Researcher: An isoleucine on a helix of nucleoside 2-deoxyribosyltransferase lies at the heart of this site, where helices 1 and 4 of a 71-residue minibinder meet it.

The target sequence is: MQTIKMKIAIVGSSHFCTEMVEYRDKLKALGHECELHEHYVARASGQMRELWERMQKEHAKVKIEHDYIRYHYNEILNSDAVLVLNFDKNGIKNYIGGNTLIEMGQAYVNNKKIFLLNPIPDMQYKEEIEALQPVVISSNLDLIKI

The starting binder is: SERMSPEAKYLAMKKALQALDEGDDLGIYDDDPDFQAVMDRLAARFGGDREAVRRLSSEELFEAMMELLEQ

This is the structural model for those sequences.
Amino acid sequence: MQTIKMKIAIVGSSHFCTEMVEYRDKLKALGHECELHEHYVARASGQMRELWERMQKEHAKVKIEHDYIRYHYNEILNSDAVLVLNFDKNGIKNYIGGNTLIEMGQAYVNNKKIFLLNPIPDMQYKEEIEALQPVVISSNLDLIKI
Amino acid sequence: SERMSPEAKYLAMKKALQALDEGDDLGIYDDDPDFQAVMDRLAARFGGDREAVRRLSSEELFEAMMELLEQ
């Protein structure tokens, strides 16, 4: 009876790593596959936070950020769909930043279904977001299906 | 044949987006040929003027990035 199991890539700002873990677990409870980078999971738990911040200053920060970009690139490419966690940020409701928008663009050009947790934000590139044909689920994860 | 893998192109696009959004000195990437190729493709919309890329609206920049992703 598991005919709708999907591999879901979580997309969004790592500022929300706590929420990323929560939604990963909710998706897994619904029978989906969903993985997060181990560094995001560690940050969400509060473990090694101070050490992690020091490592970013002392290790090549640029190289670490490139490894995250490669991880997310491959995660989206290998997924069935993406779930965008568009929470409030920068004074904008349901904020989607430029980095997230490019990740949505990658999903779109690779024919991945795009789900938005929250409604499309009222911001300068609203029409460009709409052109990517996302499905707004308004926190109802049961709507994630192809 | 293609000069840049899809992953390398995507990485260079993300570097360019971040640098443009933060107003960073683009010279830090002078030795990064993938970054230079992406910047050249973005600048092609404006006669090759890379500094003009900094003045793109968010809409123009996103459209240019989508073109690169589709190639």
């Amino acid at each position: 009876m598991q005919t709708i199991k999907m591999k879901i890539a979580i997309v969004g700002s790592s500022h929300f790593c706590t929420e990323m873990v929560e939604y990963r677990d909710k998706l897994k409870a619904l029978g989906h596959e969903c993985e997060l980078h181990e560094h995001y999971v560690a940050r969400a738990s509060g473990q090694m936070r101070e050490l992690w911040e020091r490592m970013q200053k002392e290790h090549a920060k640029v190289k670490i950020e490139h490894d995250y970009i490669r991880y997310h690139y491959n995660e989206i490419l290998n997924s069935d769909a993406v779930l965008v966690l568009n929470f409030d940020k920068n004074g904008i409701k349901n904020y989607i930043g430029g980095n997230t928008l490019i990740e949505m663009g990658q999903a779109y050009v690779n024919n991945k279904k795009i789900f938005l947790l929250n409604p499309i934000p009222d911001m300068q590139y609203k029409e460009e977001i709409e052109a990517l044909q996302p499905v707004v689920i308004s926190s109802n994860l049961d709507l994630i299906k192809i | 044949s293609e000069r840049m893998s899809p992953e390398a192109k995507y990485l260079a696009m993300k570097k360019a987006l971040q640098a443009l959004d933060e107003g960073d000195d683009l010279g830090i990437y002078d030795d990064d040929p993938d970054f230079q190729a992406v910047m050249d493709r973005l600048a092609a919309r404006f006669g090759g003027d890379r500094e003009a890329v900094r003045r793109l609206s968010s809409e123009e920049l996103f459209e240019a990035m989508m073109e690169l992703l589709e190639q």

Modeller: That is target I102. All structures and binding changes here are computational predictions, not measurements.

Researcher: The first variant changes the binder from Y to R at position 10 and S to P at position 58. Y10 lies against target I69, Y73, I102 and Q106, while S58 hydrogen-bonds to target Q124 and touches Y125.

Modeller: The pair is predicted to be severely damaging, and the binder cannot be placed reliably. Lost aromatic packing or a proline disturbing helix 4 could each be responsible.

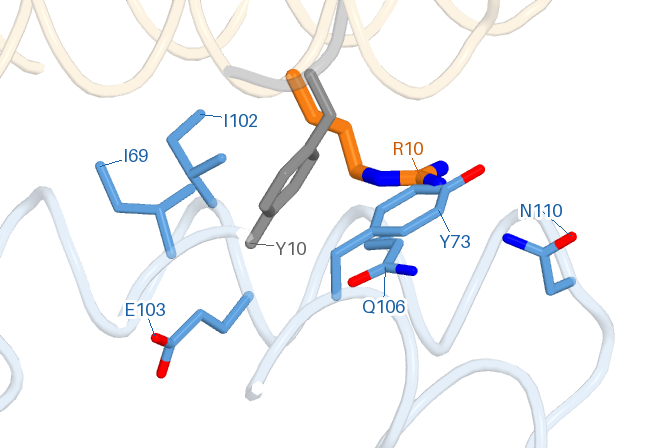
Y to R at position 10, overlaid on the earlier pose near target I69, Y73 and I102, with the old side chain gray, the new orange and target residues blue. Throughout, dashed lines are the polar contacts of just the one model drawn; only those that persist from model to model count as bonds in the text.

Researcher: What about K to A at position 14 with E to R at position 63? K14 touches target I69 and I102, bonds to the N99 backbone and pairs with E103. Binder E63 sits near target E128.

Modeller: This is expected to be a stronger binder and becomes the working design. A14 touches I69, and R63 forms a salt bridge with E128. Turning repulsion into attraction plausibly helps, though neither edit is isolated.

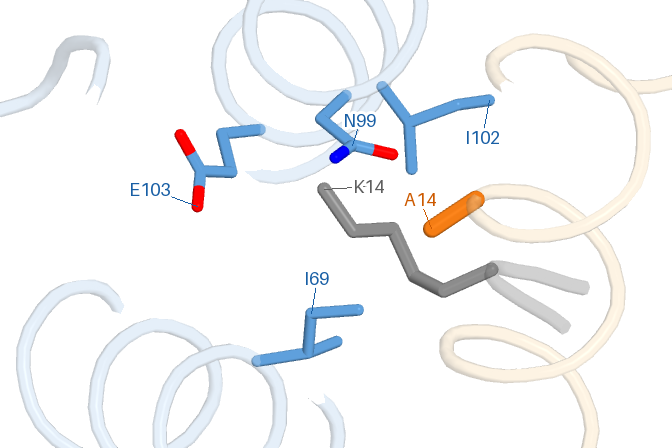
K to A at position 14, with target I69, N99, I102 and E103.

Researcher: And E to R at position 7, where the glutamate rests against target R70 and Y73?

Modeller: The modelled interaction gets much weaker, with no dependable placement. A positive charge beside R70 probably causes repulsion.

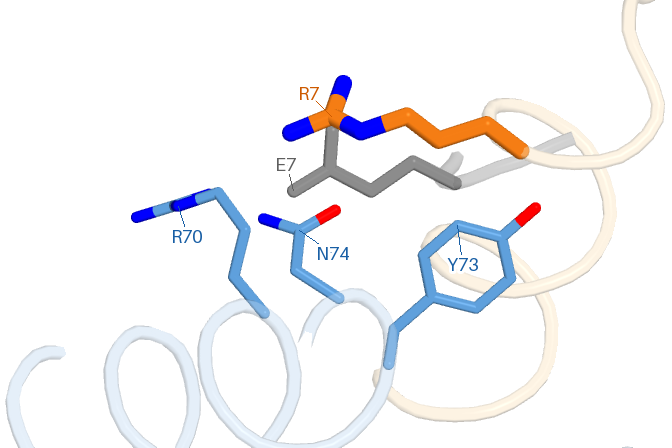
E to R at position 7, with target R70, Y73 and N74.

Researcher: Take A to Y at position 14 and R to E at position 63, replacing residues that contact target I69 and E128, respectively.

Modeller: They are predicted to diminish binding sharply. Y14 reaches target I69, N99, I102 and E103, but the E128 salt bridge disappears, as does binder Q18's hydrogen bond to N99. Charge reversal, crowding by the ring or both may be at fault.

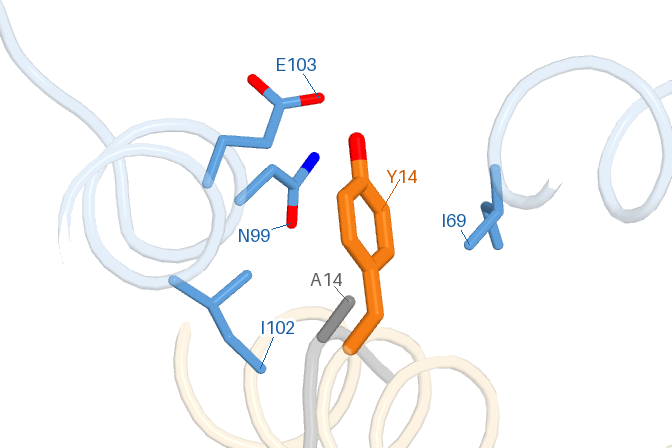
A to Y at position 14, with target I69, N99, I102 and E103.

Researcher: Binder L11 leans on target H66 and I69. What does L to E at position 11 do?

Modeller: It is predicted to boost binding and is kept. E11 retains both contacts, hydrogen-bonds to H66 and forms a salt bridge with target R70. Glutamate seems to suit this mixed patch, offering carbons for packing and a charged tip.

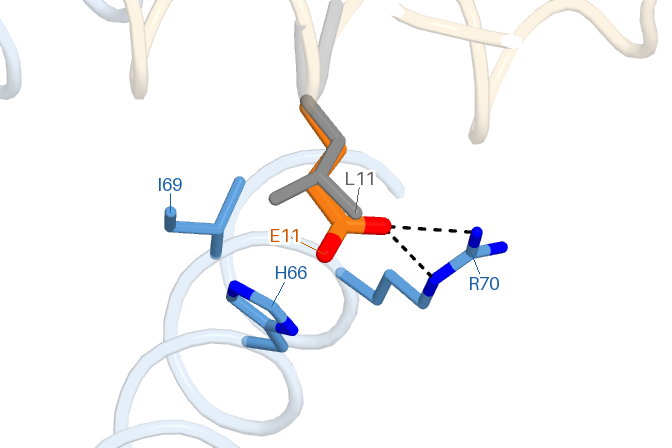
L to E at position 11, with target H66, I69 and R70.

Researcher: How about P to W at position 6 with E to Q at position 59? P6 touches target Y73, and E59 touches target Y125 and E128.

Modeller: This is expected to be a far weaker binder, whose position on the target is uncertain. Tryptophan might crowd Y73, but there are no trustworthy contacts to tell which edit matters.

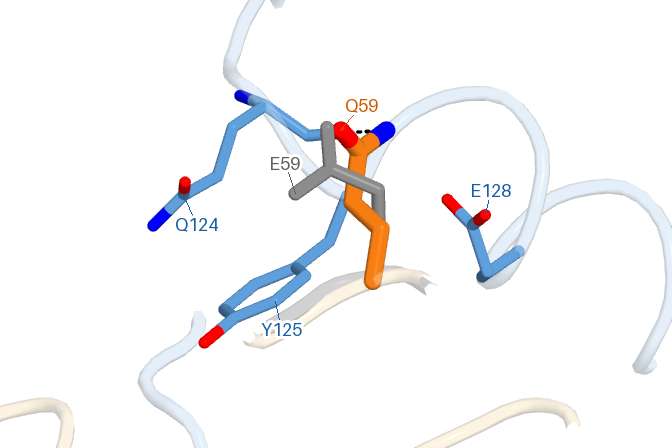
E to Q at position 59, with target Q124, Y125 and E128.

Researcher: And M to A at position 13, where the methionine meets target I102?

Modeller: That is predicted to be advantageous and joins the working design. A13 still meets I102. The binder's E7 backbone and Y29 gain hydrogen bonds to target Y73 and H66, respectively, while E11 leaves H66 and Y10 loses its bond to target Q106. A smaller side chain may let helix 1 settle more comfortably.

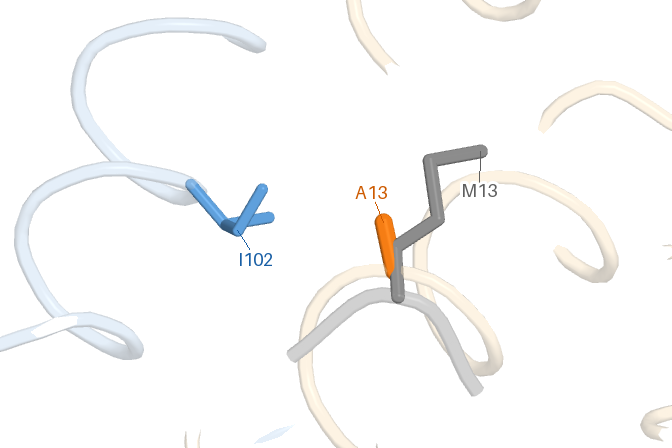
M to A at position 13, with target I102.

Researcher: Binder Y10 now nestles among target I69, Y73, I102, E103 and Q106. What happens with Y to A at position 10?

Modeller: The modelled interaction gets far weaker, and no convincing arrangement emerges. A methyl group presumably cannot fill the space the ring occupies.

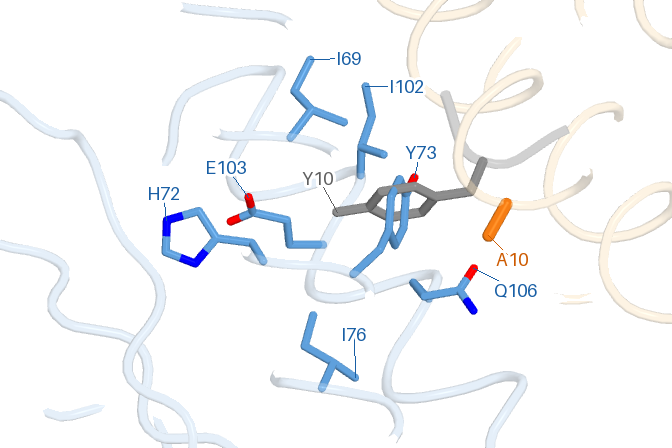
Y to A at position 10, with target I69, Y73, I102 and Q106.

Researcher: And Y to P at position 10, replacing the same ring?

Modeller: It too is predicted to be severely damaging, leaving the complex unresolved. Proline may distort helix 1, but the loss common to arginine, alanine and proline is the aromatic ring, which is the likelier explanation.

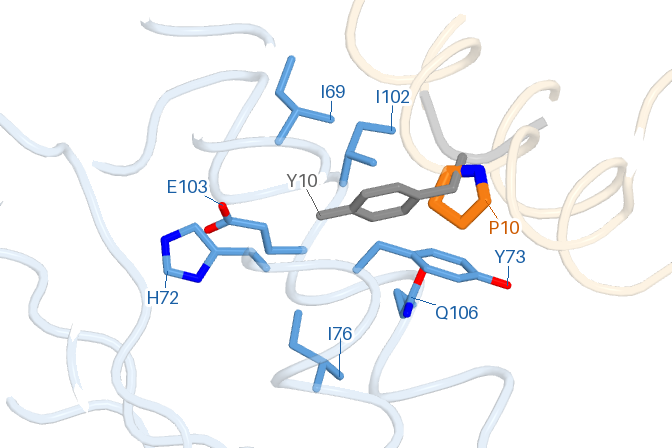
Y to P at position 10, overlaid on the earlier pose near target I69, Y73 and I102.

Researcher: Consider L to M at position 17 with E to D at position 22. L17 touches target G98 and I102, while E22 has no lasting partner on the target.

Modeller: The modelled interaction gets stronger, and both edits carry forward. M17 keeps those contacts and adds target Y125, while binder S58 gains hydrogen bonds to Q124 and Y125. D22 remains unengaged, so methionine's flexible reach is a plausible but unproven cause.

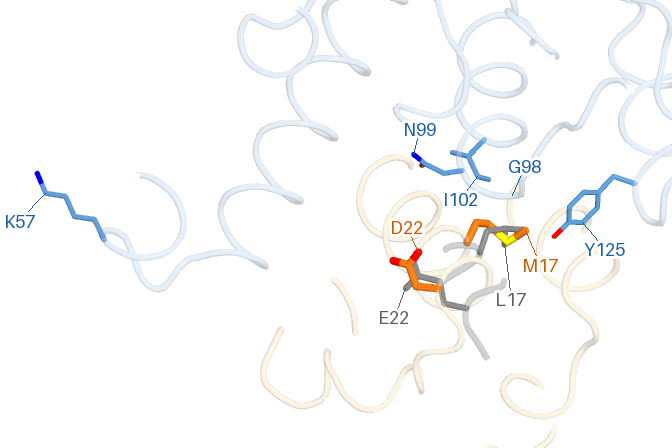
L to M at position 17 and E to D at position 22, with target G98, I102 and Y125.

Researcher: What of M to F at position 17 with R to S at position 63? M17 spans target G98, I102 and Y125, and R63 pairs with target E128.

Modeller: Together they are predicted to diminish binding greatly. F17 keeps only G98, and S63 makes no consistent contact. A rigid ring may fit poorly, and the missing salt bridge may cost as well.

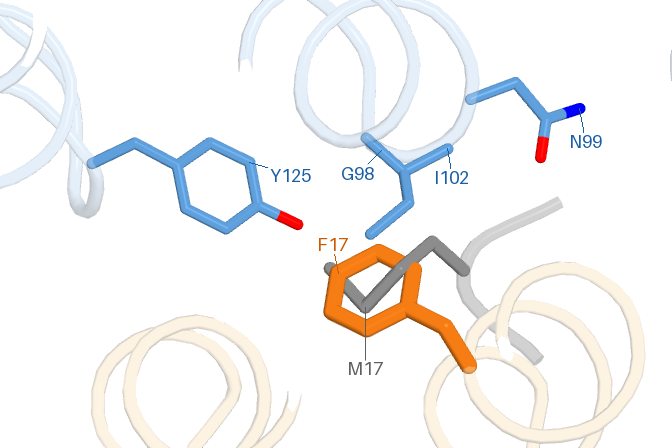
M to F at position 17, with target G98, I102 and Y125.

Researcher: Next is E to W at position 7 with A to L at position 14. E7 touches target Y73 and bonds to it through its own backbone, and A14 touches target I69.

Modeller: These are predicted to be tolerated, with about the same binding, so the working design stays. W7 keeps the Y73 contacts and adds target I69 and R70, while L14 adds target N99 and I102. Packing lost at binder E11, K15 and D21 may offset the gains.

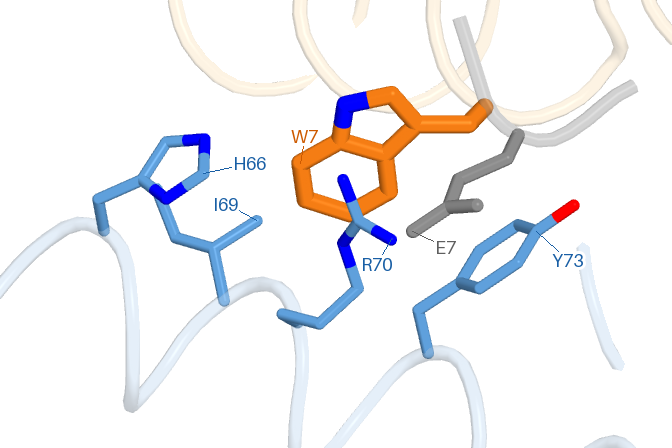
E to W at position 7, with target I69, R70 and Y73.

Researcher: And E to V at position 7, again beside Y73, with D to S at position 21? D21 touches target G97 and hydrogen-bonds to the backbone of G98 and N99.

Modeller: This is expected to be a weaker binder. V7 touches target R70 and Y73 without the backbone bond, and S21 bonds only to G98. Serine may be too short to replace aspartate there, though valine could also contribute.

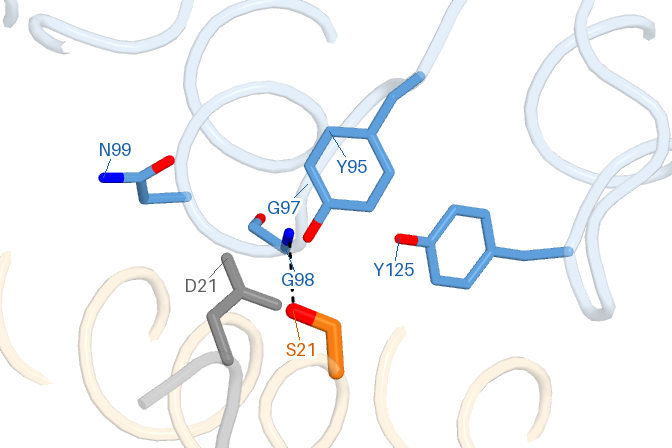
D to S at position 21, with target G97, G98 and N99.

Researcher: Binder E11 now touches only target I69. How does E to D at position 11 fare?

Modeller: The modelled interaction gets much weaker. D11 has no stable contact and the binder shifts, with K15 leaving target H66 and E59 leaving target Y125 and E128. Since the charge is unchanged, shorter reach or aspartate's poorer helix formation probably matters.

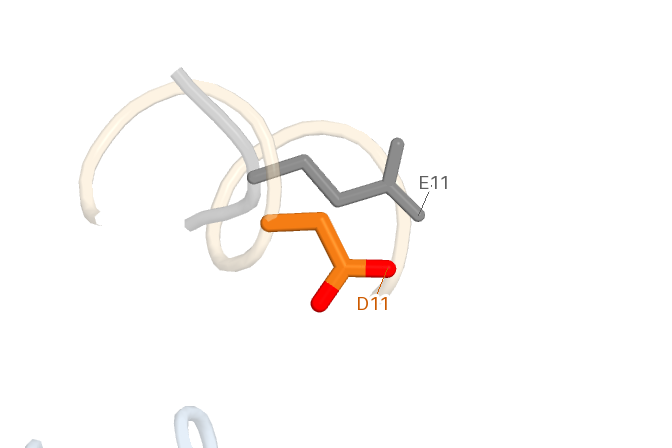
E to D at position 11, with the old binder overlaid on the new pose.

Researcher: What about A to I at position 13 and A to S at position 14? These alanines face target I102 and I69, respectively.

Modeller: The pair is predicted to be highly damaging, and no binding geometry can be trusted. Branched isoleucine may crowd I102, consistent with alanine outperforming methionine, while polar serine may suit I69 poorly.

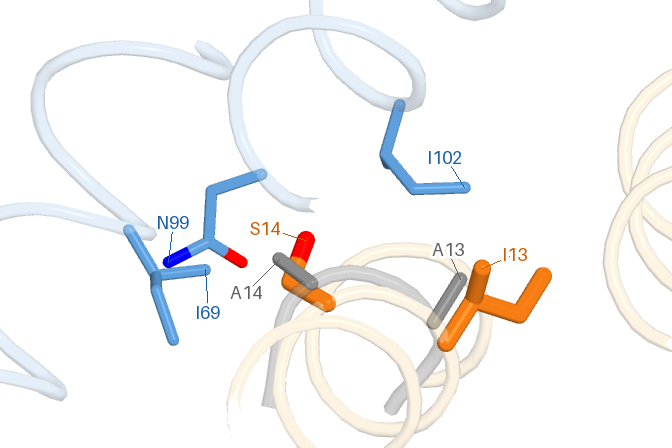
A to I at position 13 and A to S at position 14, with target I69, N99 and I102.

Researcher: And E to K at position 7 with F to T at position 62? E7 contacts target Y73, and F62 lies against target L101, I102 and E128.

Modeller: This is expected to be a much weaker binder. K7 still touches Y73, but the binder moves: T62 meets target G98 and Y125, and binder Y10 leaves I69 and I102. Losing a hydrophobic anchor and putting positive charge near target R70 are both plausible causes.

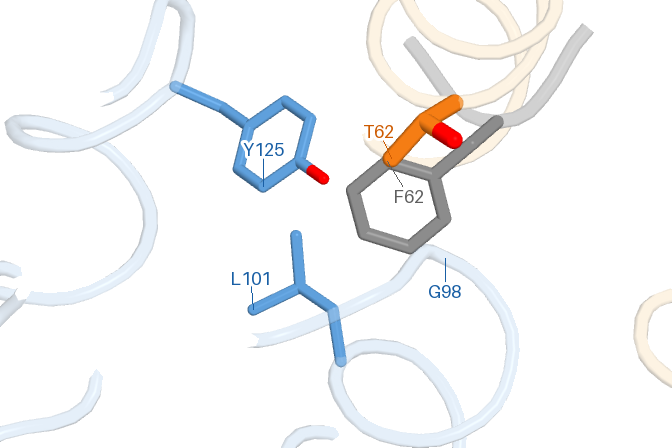
F to T at position 62, with the old binder overlaid on the new pose near target G98, L101 and Y125.

Researcher: Which design comes out best?

Modeller: The one combining E11, A13, A14, M17, D22 and R63, which is expected to be a far stronger binder than the start.

Its sequence is: SERMSPEAKYEAAAKAMQALDDGDDLGIYDDDPDFQAVMDRLAARFGGDREAVRRLSSEELFRAMMELLEQ

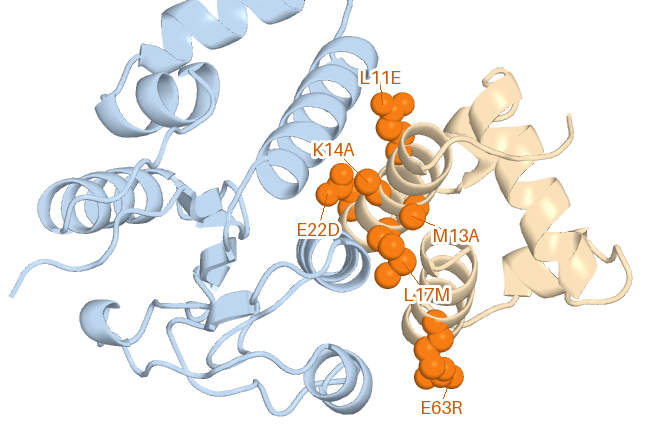
The final complex, with the target pale blue, the binder pale orange and side chains that differ from the start as orange spheres.

Researcher: So what does this target want from a binder?

Modeller: The predictions favor a nonpolar surface around target I69 and I102, built from the binder's Y10 ring, a small residue at 13 and probably F62 and a flexible M17. Alanine suits position 14, though leucine is tolerated alongside W7. Around that core, they favor glutamate at 11 and, judging from paired edits, D21 for the target's G98 and N99 backbone and R63 opposite target E128. They disfavor replacing Y10, shortening E11 and placing positive charge at position 7, beside target R70.